# Reviewing an antibody Fv against a Mucilaginibacter lectin-domain protein

The binder covered a surface of loops and short strand segments, where an aromatic patch lay among polar and charged side chains. That surface belonged to a bulb-type lectin domain-containing protein from Mucilaginibacter, possibly a single domain of it.

Target sequence: MRYTIDLNKITLANGYSIEFNYKIKKTLTVHDVVIIVIDPPYDVIYNYNVFAISLTGDFLWRIGEIGSYCWESDHCPYVEAIVNENHELVLFNWCDTAVIVNYQTGQVIRTYQTK

Starting Fv: VH: QVQLQQSDAELVKPGASVKISCKASGYTFTGHSIHWVKQKPEQGLEWIGYIRPRDGTTKYNEKFKGKATLTADKSSSTAYMQLNSLTSEDSAVYFCKMPDLGYWGQGTTLTVSS VL: DIVMTQSQKFMSTSLGNRVSVTCKASQNIFKDLAWFQQKPGQSPKTLIYSASKRHSGVPDRFTGSGSGTDFTLTINNVQSEDLAEYFCQQQFLIPHTFGGGTKLEIK

Modelled complex:
Amino acid sequence: MRYTIDLNKITLANGYSIEFNYKIKKTLTVHDVVIIVIDPPYDVIYNYNVFAISLTGDFLWRIGEIGSYCWESDHCPYVEAIVNENHELVLFNWCDTAVIVNYQTGQVIRTYQTK
Amino acid sequence: QVQLQQSDAELVKPGASVKISCKASGYTFTGHSIHWVKQKPEQGLEWIGYIRPRDGTTKYNEKFKGKATLTADKSSSTAYMQLNSLTSEDSAVYFCKMPDLGYWGQGTTLTVSS
Amino acid sequence: DIVMTQSQKFMSTSLGNRVSVTCKASQNIFKDLAWFQQKPGQSPKTLIYSASKRHSGVPDRFTGSGSGTDFTLTINNVQSEDLAEYFCQQQFLIPHTFGGGTKLEIK
């Protein structure tokens, strides 16, 4: 109803579409914000793979750096997005890090290790 | 070392078709998409589209739909671009490239002349 | 389609100088911008990816900067082998569009 997904492409209810470089792996709607996780190749460093758009297709934010970790040189793309029991947007990367993000701005609030 | 080796220059007549090859080596062919680019001297560079060799998925710049057809052969690690219904406007140098690792083929010059 | 503009078609400089090549996107492309060098008669070579990261084997006198819509390739201590045309390309959304190029001459 709000949007459809076809491989790299998301099409919104108003007919506007966006075609990413890689397959869309996960989407999650938080109020009026669509969170999009794309699926980069295993052997490419592409760790900033989460985007937020409005229901009309305006880009709101892209996930950024999460601190002093040396993960920029590692293969740590995000693989999951949820809303937790405290109503926070939580992103999980391939390197066992959970990232709590302001869903409206993309600002990293805090991080924690999941192992 | 990554290498993208393209087929030789082509001289063809208007209305014909041509198939340009791009043979990949030095990496896992099915792991990365092959993109194609057109270059004319005064008109710059134009992105044509890509093919994902793993499953044959293609995406095209709308300008080149119907003009270009992208295929790949996993067994020979070779990507192909076929250009149909050639006119003088198709005379250009065509490159394959692999943006994920930042490599370009050497280019294939196509001349369409009567 | 995202339009990429390189307002400087030609630039001229001397050995050892610093030059800056600019590129402007018609919309936010974050940092998904690459810079290429093309010498006469050759294929393009990747210099910079992700706006600021040098490709393997690229001398550190080449630096990329910028995000959003405004990007710069800076060449420090220009060498004679830097005679080339320089292109930007956005790699954010399909189709991946190119800037018009900037030709660098060395006196």
């Amino acid at each position: 109803m709000r949007y459809t997904i076809d491989l790299n492409k998301i099409t919104l209810a108003n007919g506007y579409s966006i075609e990413f470089n890689y397959k869309i792996k996960k989407t999650l709607t938080v109020h009026d914000v669509v969170i999009i996780v794309i699926d980069p190749p295993y052997d490419v460093i592409y760790n900033y793979n989460v985007f937020a758009i409005s229901l009309t297709g305006d880009f709101l934010w892209r996930i950024g750096e999460i601190g002093s970790y040396c993960w920029e040189s590692d293969h740590c793309p995000y693989v999951e997005a949820i809303v937790n029991e405290n109503h926070e947007l939580v992103l999980f990367n391939w390197c066992d890090t959970a990232v709590i993000v302001n869903y409206q701005t993309g600002q990293v609030i805090r991080t924690y290790q999941t192992k | 070392q990554v290498q993208l080796q393209q087929s030789d220059a082509e001289l063809v007549k208007p209305g014909a078709s041509v198939k340009i090859s791009c043979k990949a080596s030095g990496y896992t062919f099915t792991g990365h998409s092959i993109h194609w680019v057109k270059q004319k001297p005064e008109q710059g560079l134009e992105w044509i589209g890509y093919i994902r060799p793993r499953d044959g998925t293609t995406k095209y710049n709308e300008k080149f739909k119907g003009k270009a057809t992208l295929t790949a052969d996993k067994s020979s690690s070779t990507a192909y671009m076929q250009l149909n219904s050639l006119t003088s406007e198709d005379s250009a140098v065509y490159f394959c490239k692999m943006p994920d690792l930042g490599y370009w083929g050497q280019g294939t010059t196509l001349t369409v002349s009567s | 389609d995202i339009v990429m503009t390189q307002s400087q078609k030609f630039m001229s400089t001397s050995l050892g100088n610093r030059v800056s090549v600019t590129c402007k996107a018609s919309q936010n492309i974050f940092k998904d911008l690459a810079w290429f060098q093309q010498k006469p008669g050759q294929s393009p070579k990747t210099l910079i990816y992700s706006a600021s990261k040098r490709h393997s084997g690229v001398p550190d006198r080449f630096t990329g900067s910028g995000s959003g819509t405004d990007f710069t390739l800076t060449i420090n201590n220009v060498q004679s082998e830097d005679l080339a045309e320089y292109f930007c390309q956005q790699q954010f959304l399909i189709p991946h569009t190119f800037g018009g190029g900037t030709k660098l001459e060395i006196k």

Residues are numbered sequentially along each chain. All structures and binding outcomes here were predicted from modeled interfaces, not measured.

Initially, light-chain F30, F92 and L93 lay against the patch around target F59, while light-chain H96 hydrogen-bonded to target N21. Salt bridges included light-chain D32 with target R62 and heavy-chain K59 with target E19. Each trial was compared with the parent sequence, the best design up to that point.

## Trial 1

Light-chain D to Y at position 32 and F to W at position 92 were expected to hurt binding badly. No reliable complex emerged. Losing the charge facing target R62, or crowding target F51 and F59 with a larger ring, could have been responsible.

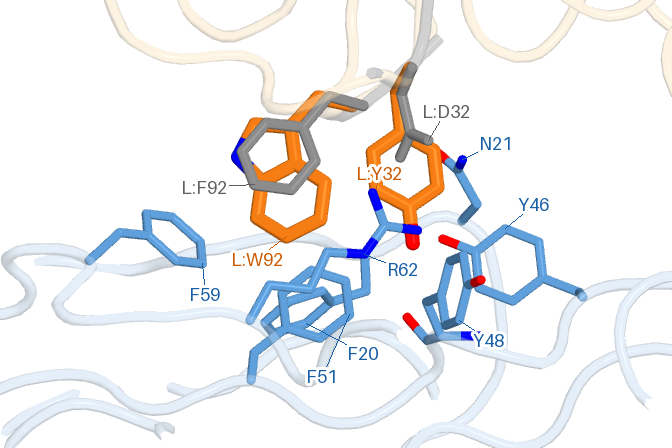
Light-chain Y32 and W92 overlaid on the parent pose near target F51, F59 and R62, with old side chains gray, new ones orange and target residues blue. Each close-up shows one of several predicted models, with close polar atoms joined by dashes; some don't hold up in repeat predictions, and the text doesn't count them.

## Trial 2

Light-chain H to L at position 96, in CDR-L3, was expected to help greatly. A hydrogen bond to target N21 gave way to packing against that residue. Light-chain F30, D32 and F92 also gained contact with target F51, Y46 and F20, respectively, suggesting that leucine let the loops seat more closely. This became the parent sequence.

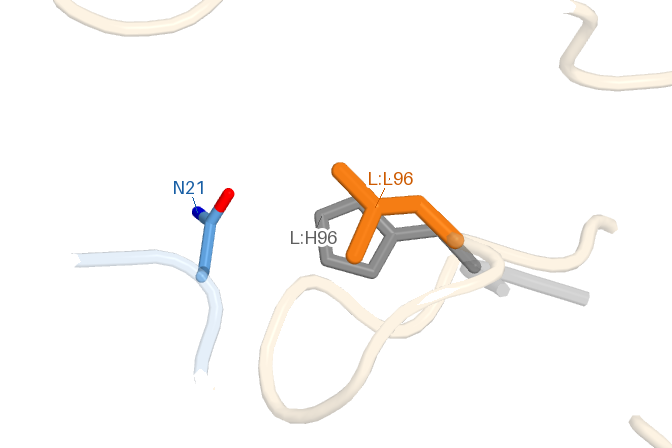
Light-chain H to L at position 96, beside target N21.

## Trial 3

Heavy-chain R to W at position 52, with light-chain D to E at position 32, was expected to help. The arginine had only grazed the target, whereas tryptophan rested against target P41. The longer acid kept its salt bridge to target R62 and its packing on target Y46, but lost the Y46 hydrogen bond. Heavy-chain D55 gained a salt bridge to target K23. Both edits were carried forward, their separate contributions unknown.

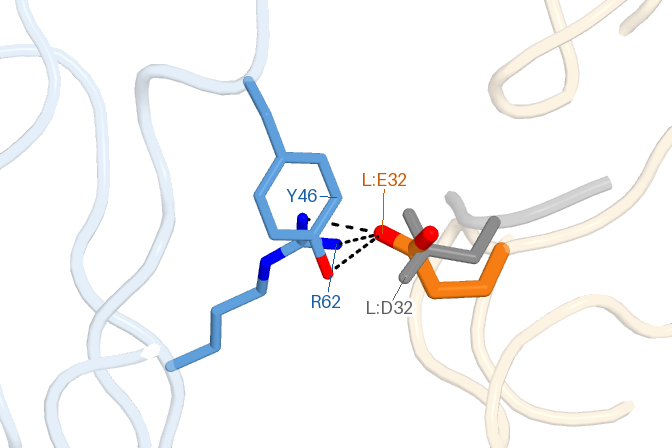
Light-chain D to E at position 32, with target Y46 and R62.

## Trial 4

Light-chain F to L at position 92 and L to H at position 96 were expected to hurt considerably. Histidine recovered its hydrogen bond to target N21, but position 92 lost its backbone bond there, and light-chain L92 and L93 both lost target F20. This was consistent with the earlier preference for leucine at 96.

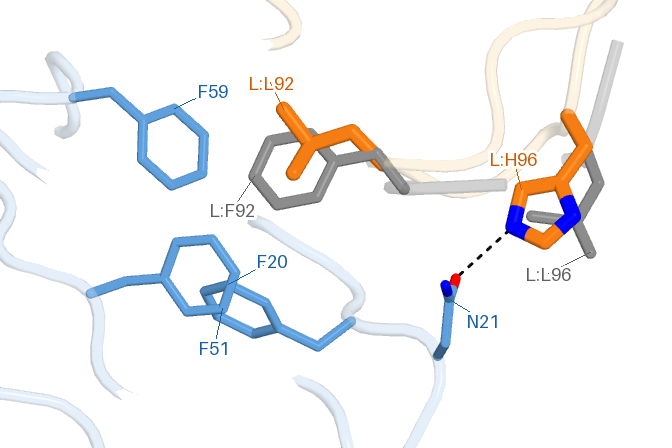
Light-chain L92 and H96 near target F20, N21, F51 and F59.

## Trial 5

Heavy-chain Y to K at position 50, paired with light-chain F to Y at position 92, was expected to hurt severely. The binding arrangement became uncertain. The first edit removed a hydrogen-bond partner of target N8, and the second may have forced a hydroxyl into nonpolar surroundings.

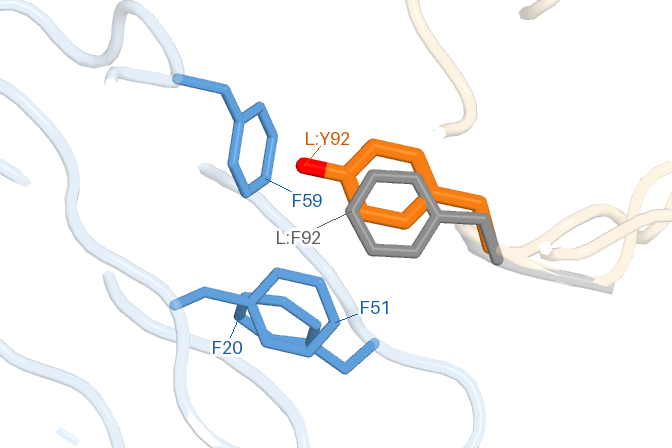
Light-chain F to Y at position 92, overlaid on the parent pose near target F20, F51 and F59.

## Trial 6

With light-chain F to P at position 30 and L to F at position 96, binding was expected to suffer greatly. No dependable pose formed. Proline probably could not replace a ring spanning target F51, F59, W61 and R62, and phenylalanine may have crowded target N21.

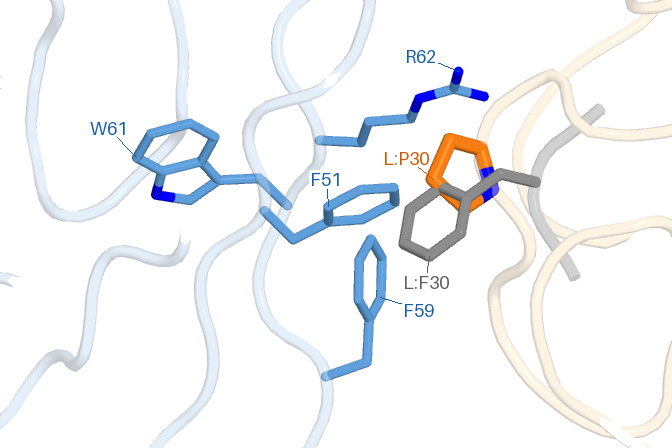
Light-chain F to P at position 30, near target F51, F59, W61 and R62.

## Trial 7

Heavy-chain T to V at position 28 and light-chain I to K at position 94 were expected to hurt substantially. The Fv could not be placed with confidence. The threonine had no steady contact, so suspicion fell on replacing the isoleucine, which had lain against target E19 and F20 and bonded backbone to backbone with E19.

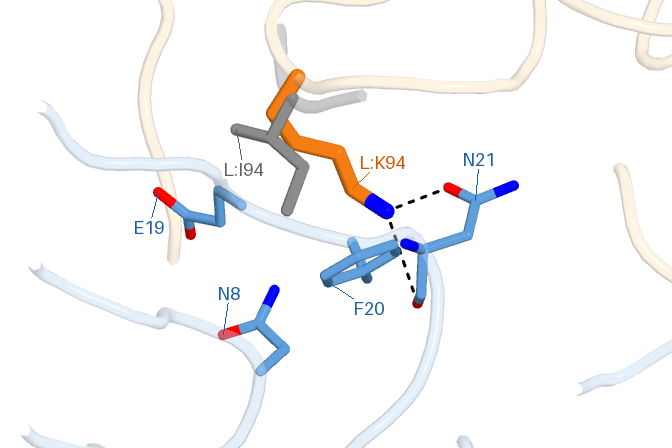
Light-chain I to K at position 94, near target E19, F20 and N21.

## Trial 8

On its own, light-chain F to N at position 92 was expected to hurt badly. It left no credible complex. A small polar amide presumably could not fill the space among target F20, F51 and F59.

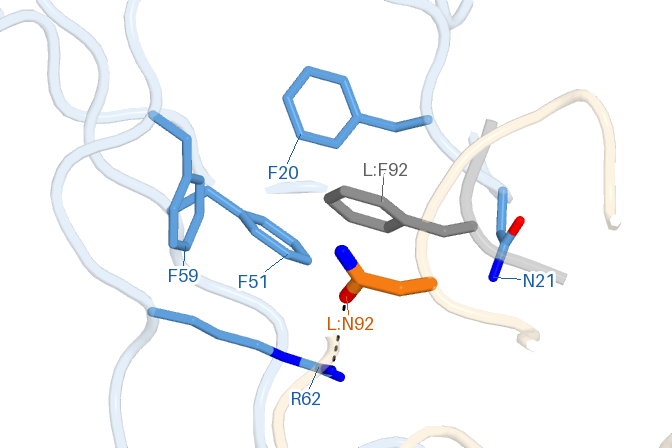
Light-chain F to N at position 92, among target F20, F51 and F59.

## Trial 9

Heavy-chain R to N at position 54 was expected to make little difference. Arginine had merely brushed target Y42, and asparagine made no lasting contact. The parent sequence stayed.

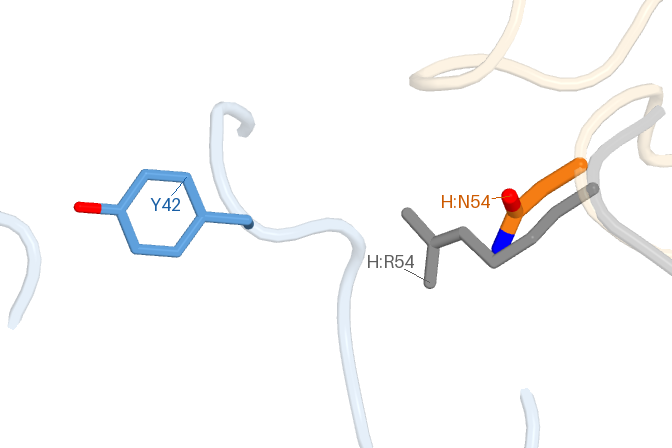
Heavy-chain R to N at position 54, near target Y42.

## Trial 10

Heavy-chain K to R at position 59, with light-chain L to F at position 93, was expected to hurt greatly. Arginine kept the salt bridge to target E19, but its packing shifted to target N8. Phenylalanine lost leucine's contact with target F20, and light-chain F30 lost target W61, suggesting a poorer fit across the aromatic patch.

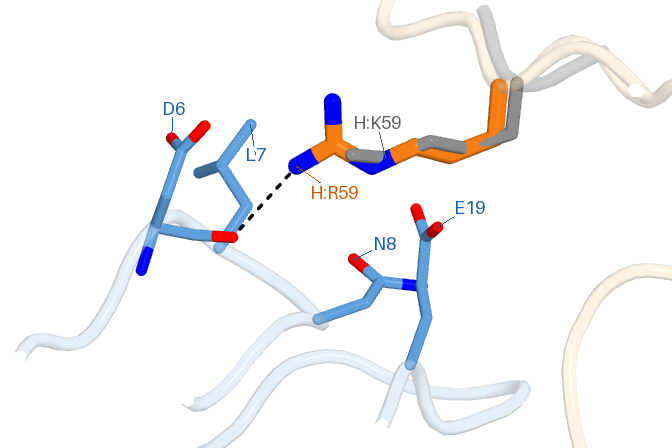
Heavy-chain K to R at position 59, near target L7, N8 and E19.

## Trial 11

Heavy-chain D to N at position 55 and light-chain F to L at position 92 were expected to hurt. The salt bridge to target K23 vanished, and heavy-chain R54 now sat near that like charge. Leucine held target F51 and F59 but missed F20.

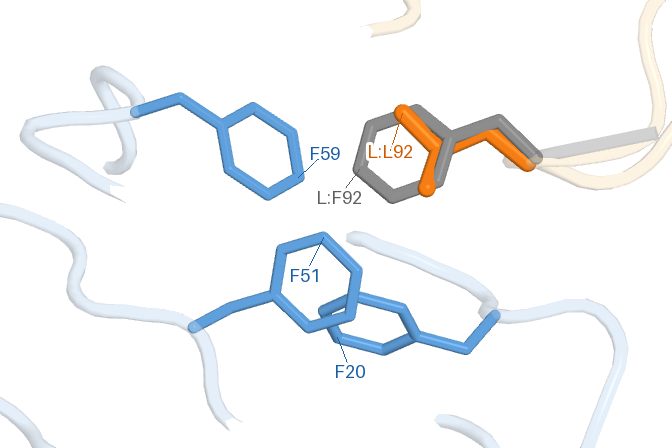
Light-chain F to L at position 92, with target F20, F51 and F59.

## Trial 12

Two light-chain edits, F to L at position 92 and I to V at position 94, were expected to hurt. Backbone bonds to target N21 and E19 survived, but both smaller side chains lost target F20, a plausible source of the cost.

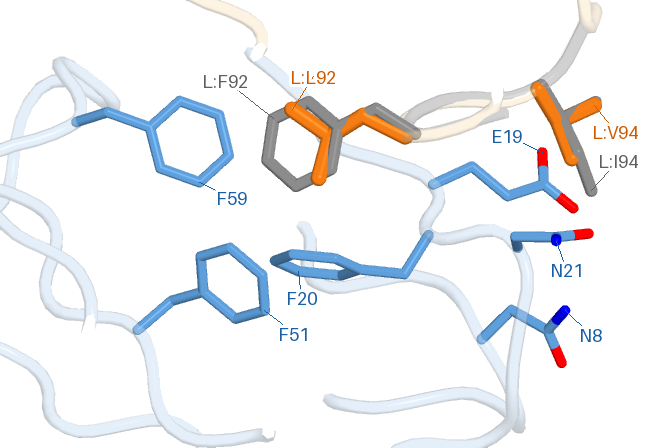
Light-chain L92 and V94 near target E19, F20, F51 and F59.

## Trial 13

Heavy-chain D to S at position 55, with light-chain F to G at position 92, was expected to hurt severely. No trustworthy pose remained. The edits removed a charge facing target K23 and the entire side chain facing target F20, F51 and F59.

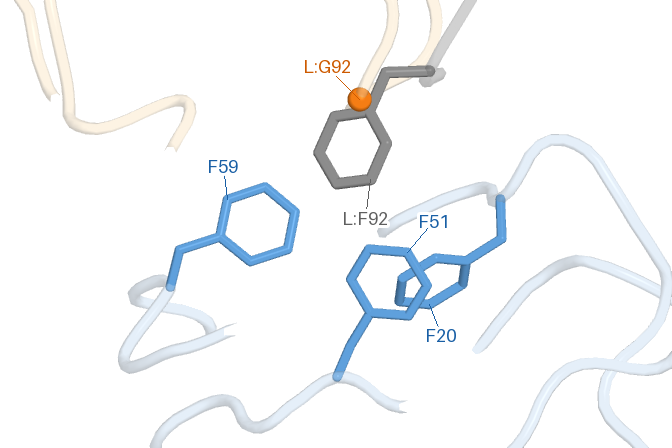
Light-chain F to G at position 92, with target F20, F51 and F59.

## Trial 14

Heavy-chain W to E at position 52 and light-chain K to E at position 31 were expected to help. Heavy-chain E52 traded packing on target P41 for a salt bridge to target K23, which also gained a hydrogen bond and packing from heavy-chain T57. Light-chain E31 formed a salt bridge with target R62, which lysine had only skimmed. Better charge matching probably explained the gain, and both edits entered the parent sequence.

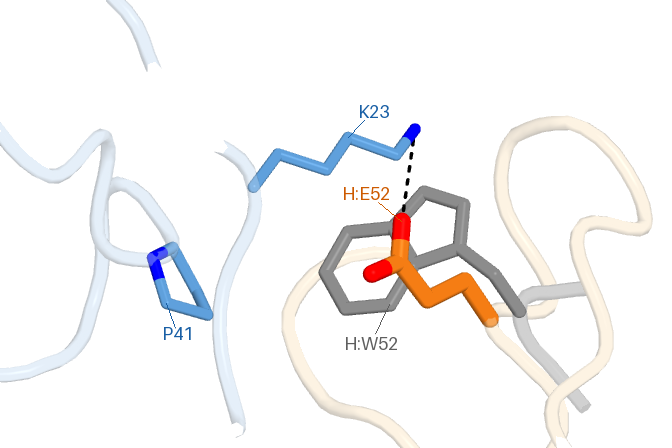
Heavy-chain W to E at position 52, with target K23 and P41.

## Trial 15

Light-chain F to R at position 92 and I to Y at position 94 were expected to hurt badly. The model found no convincing placement. A charge among the target's phenylalanines, or a bulky ring against target E19, F20 and N21, may have disrupted the fit.

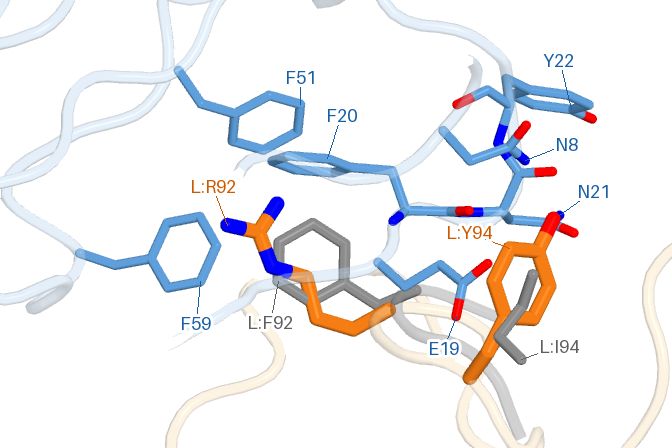
Light-chain R92 and Y94 overlaid on the parent pose near target E19, F20, F51 and F59.

## Trial 16

Heavy-chain D to P at position 55, with light-chain F to S at position 92, was expected to hurt considerably. Serine kept the backbone bond to target N21 but lost all the aromatic packing. Target K23 lost its bonds to heavy-chain positions 55 and 57.

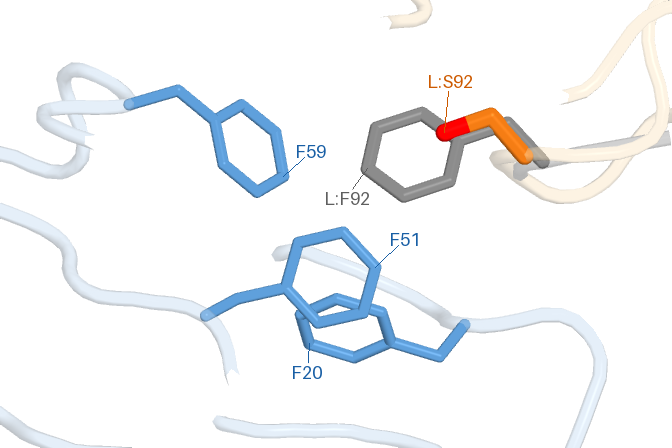
Light-chain F to S at position 92, with target F20, F51 and F59.

## Trial 17

Heavy-chain D to A at position 100, in CDR-H3, and light-chain F to L at position 92 were expected to leave binding about unchanged. Hydrogen bonds to target Y22 and K23 disappeared, and packing on target V44 faded. Here leucine reached target F20 as well as F51 and F59, perhaps explaining the tolerance. Neither edit was kept.

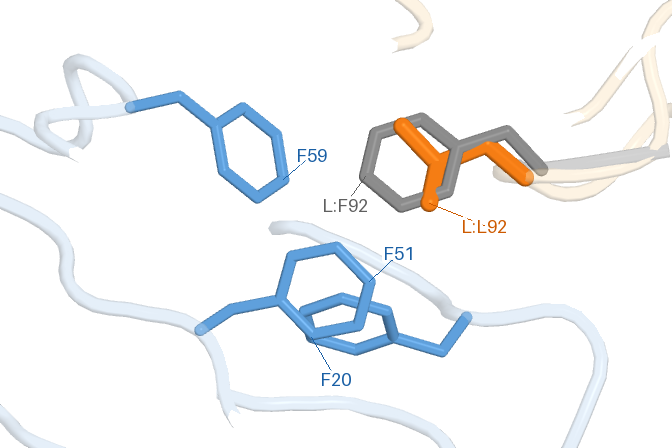
Light-chain F to L at position 92, with target F20, F51 and F59.

## Trial 18

Heavy-chain D to E at position 55 was expected to neither help nor hurt appreciably. Its salt bridge to target K23 was lost, as were heavy-chain T57's contacts there and heavy-chain Y50's bond to target N21. New packing of heavy-chain K59 on target E19 hardly explained the even result. The parent sequence stayed.

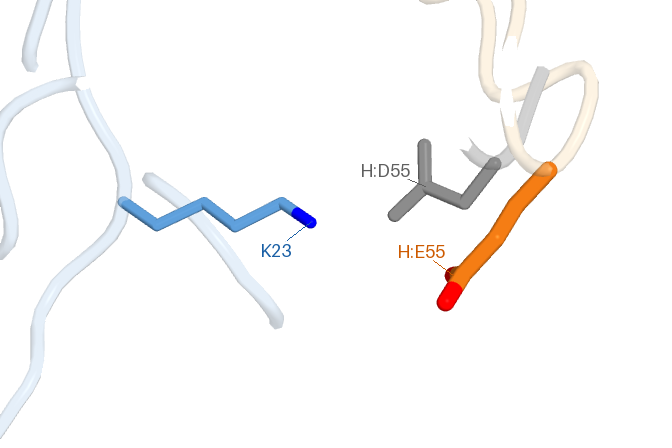
Heavy-chain D to E at position 55, beside target K23.

## The resulting design

The best design came from trial 14, with heavy-chain E52 and light-chain E31, E32 and L96. Its interface was confidently modeled, and it was expected to bind far better than the start.

Final Fv: VH: QVQLQQSDAELVKPGASVKISCKASGYTFTGHSIHWVKQKPEQGLEWIGYIEPRDGTTKYNEKFKGKATLTADKSSSTAYMQLNSLTSEDSAVYFCKMPDLGYWGQGTTLTVSS VL: DIVMTQSQKFMSTSLGNRVSVTCKASQNIFEELAWFQQKPGQSPKTLIYSASKRHSGVPDRFTGSGSGTDFTLTINNVQSEDLAEYFCQQQFLIPLTFGGGTKLEIK

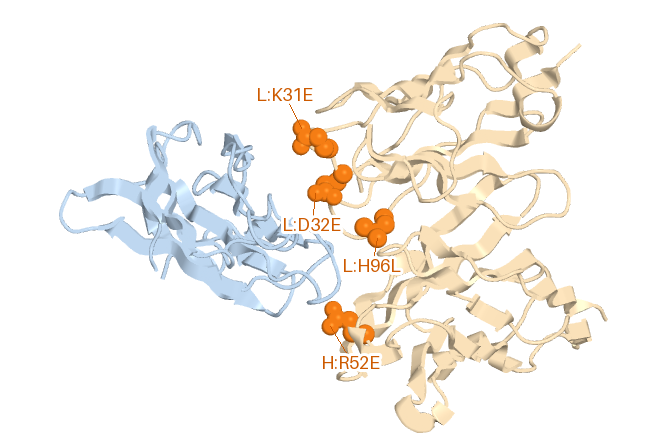
The final complex, with the target pale blue, the binder pale orange and side chains differing from the start as orange spheres.

## What this target wants

The predictions favored nonpolar cover over target F20, F51 and F59, supplied by light-chain F30, F92, L93 and I94, with CDR-L3 backbone bonds to target E19 and N21. Leucine at light-chain 96 was the one gain isolated by a single edit.

Around that core, they favored acids at light-chain 31 and 32 facing target R62, and at heavy-chain 52 and 55 facing target K23, though the gains came from paired edits. Heavy-chain 54 and 55 each tolerated a substitution.

They argued against histidine at light-chain 96, against tiny or polar residues at light-chain 92, where even leucine at best broke even, and against edits that loosen the packing on target F20.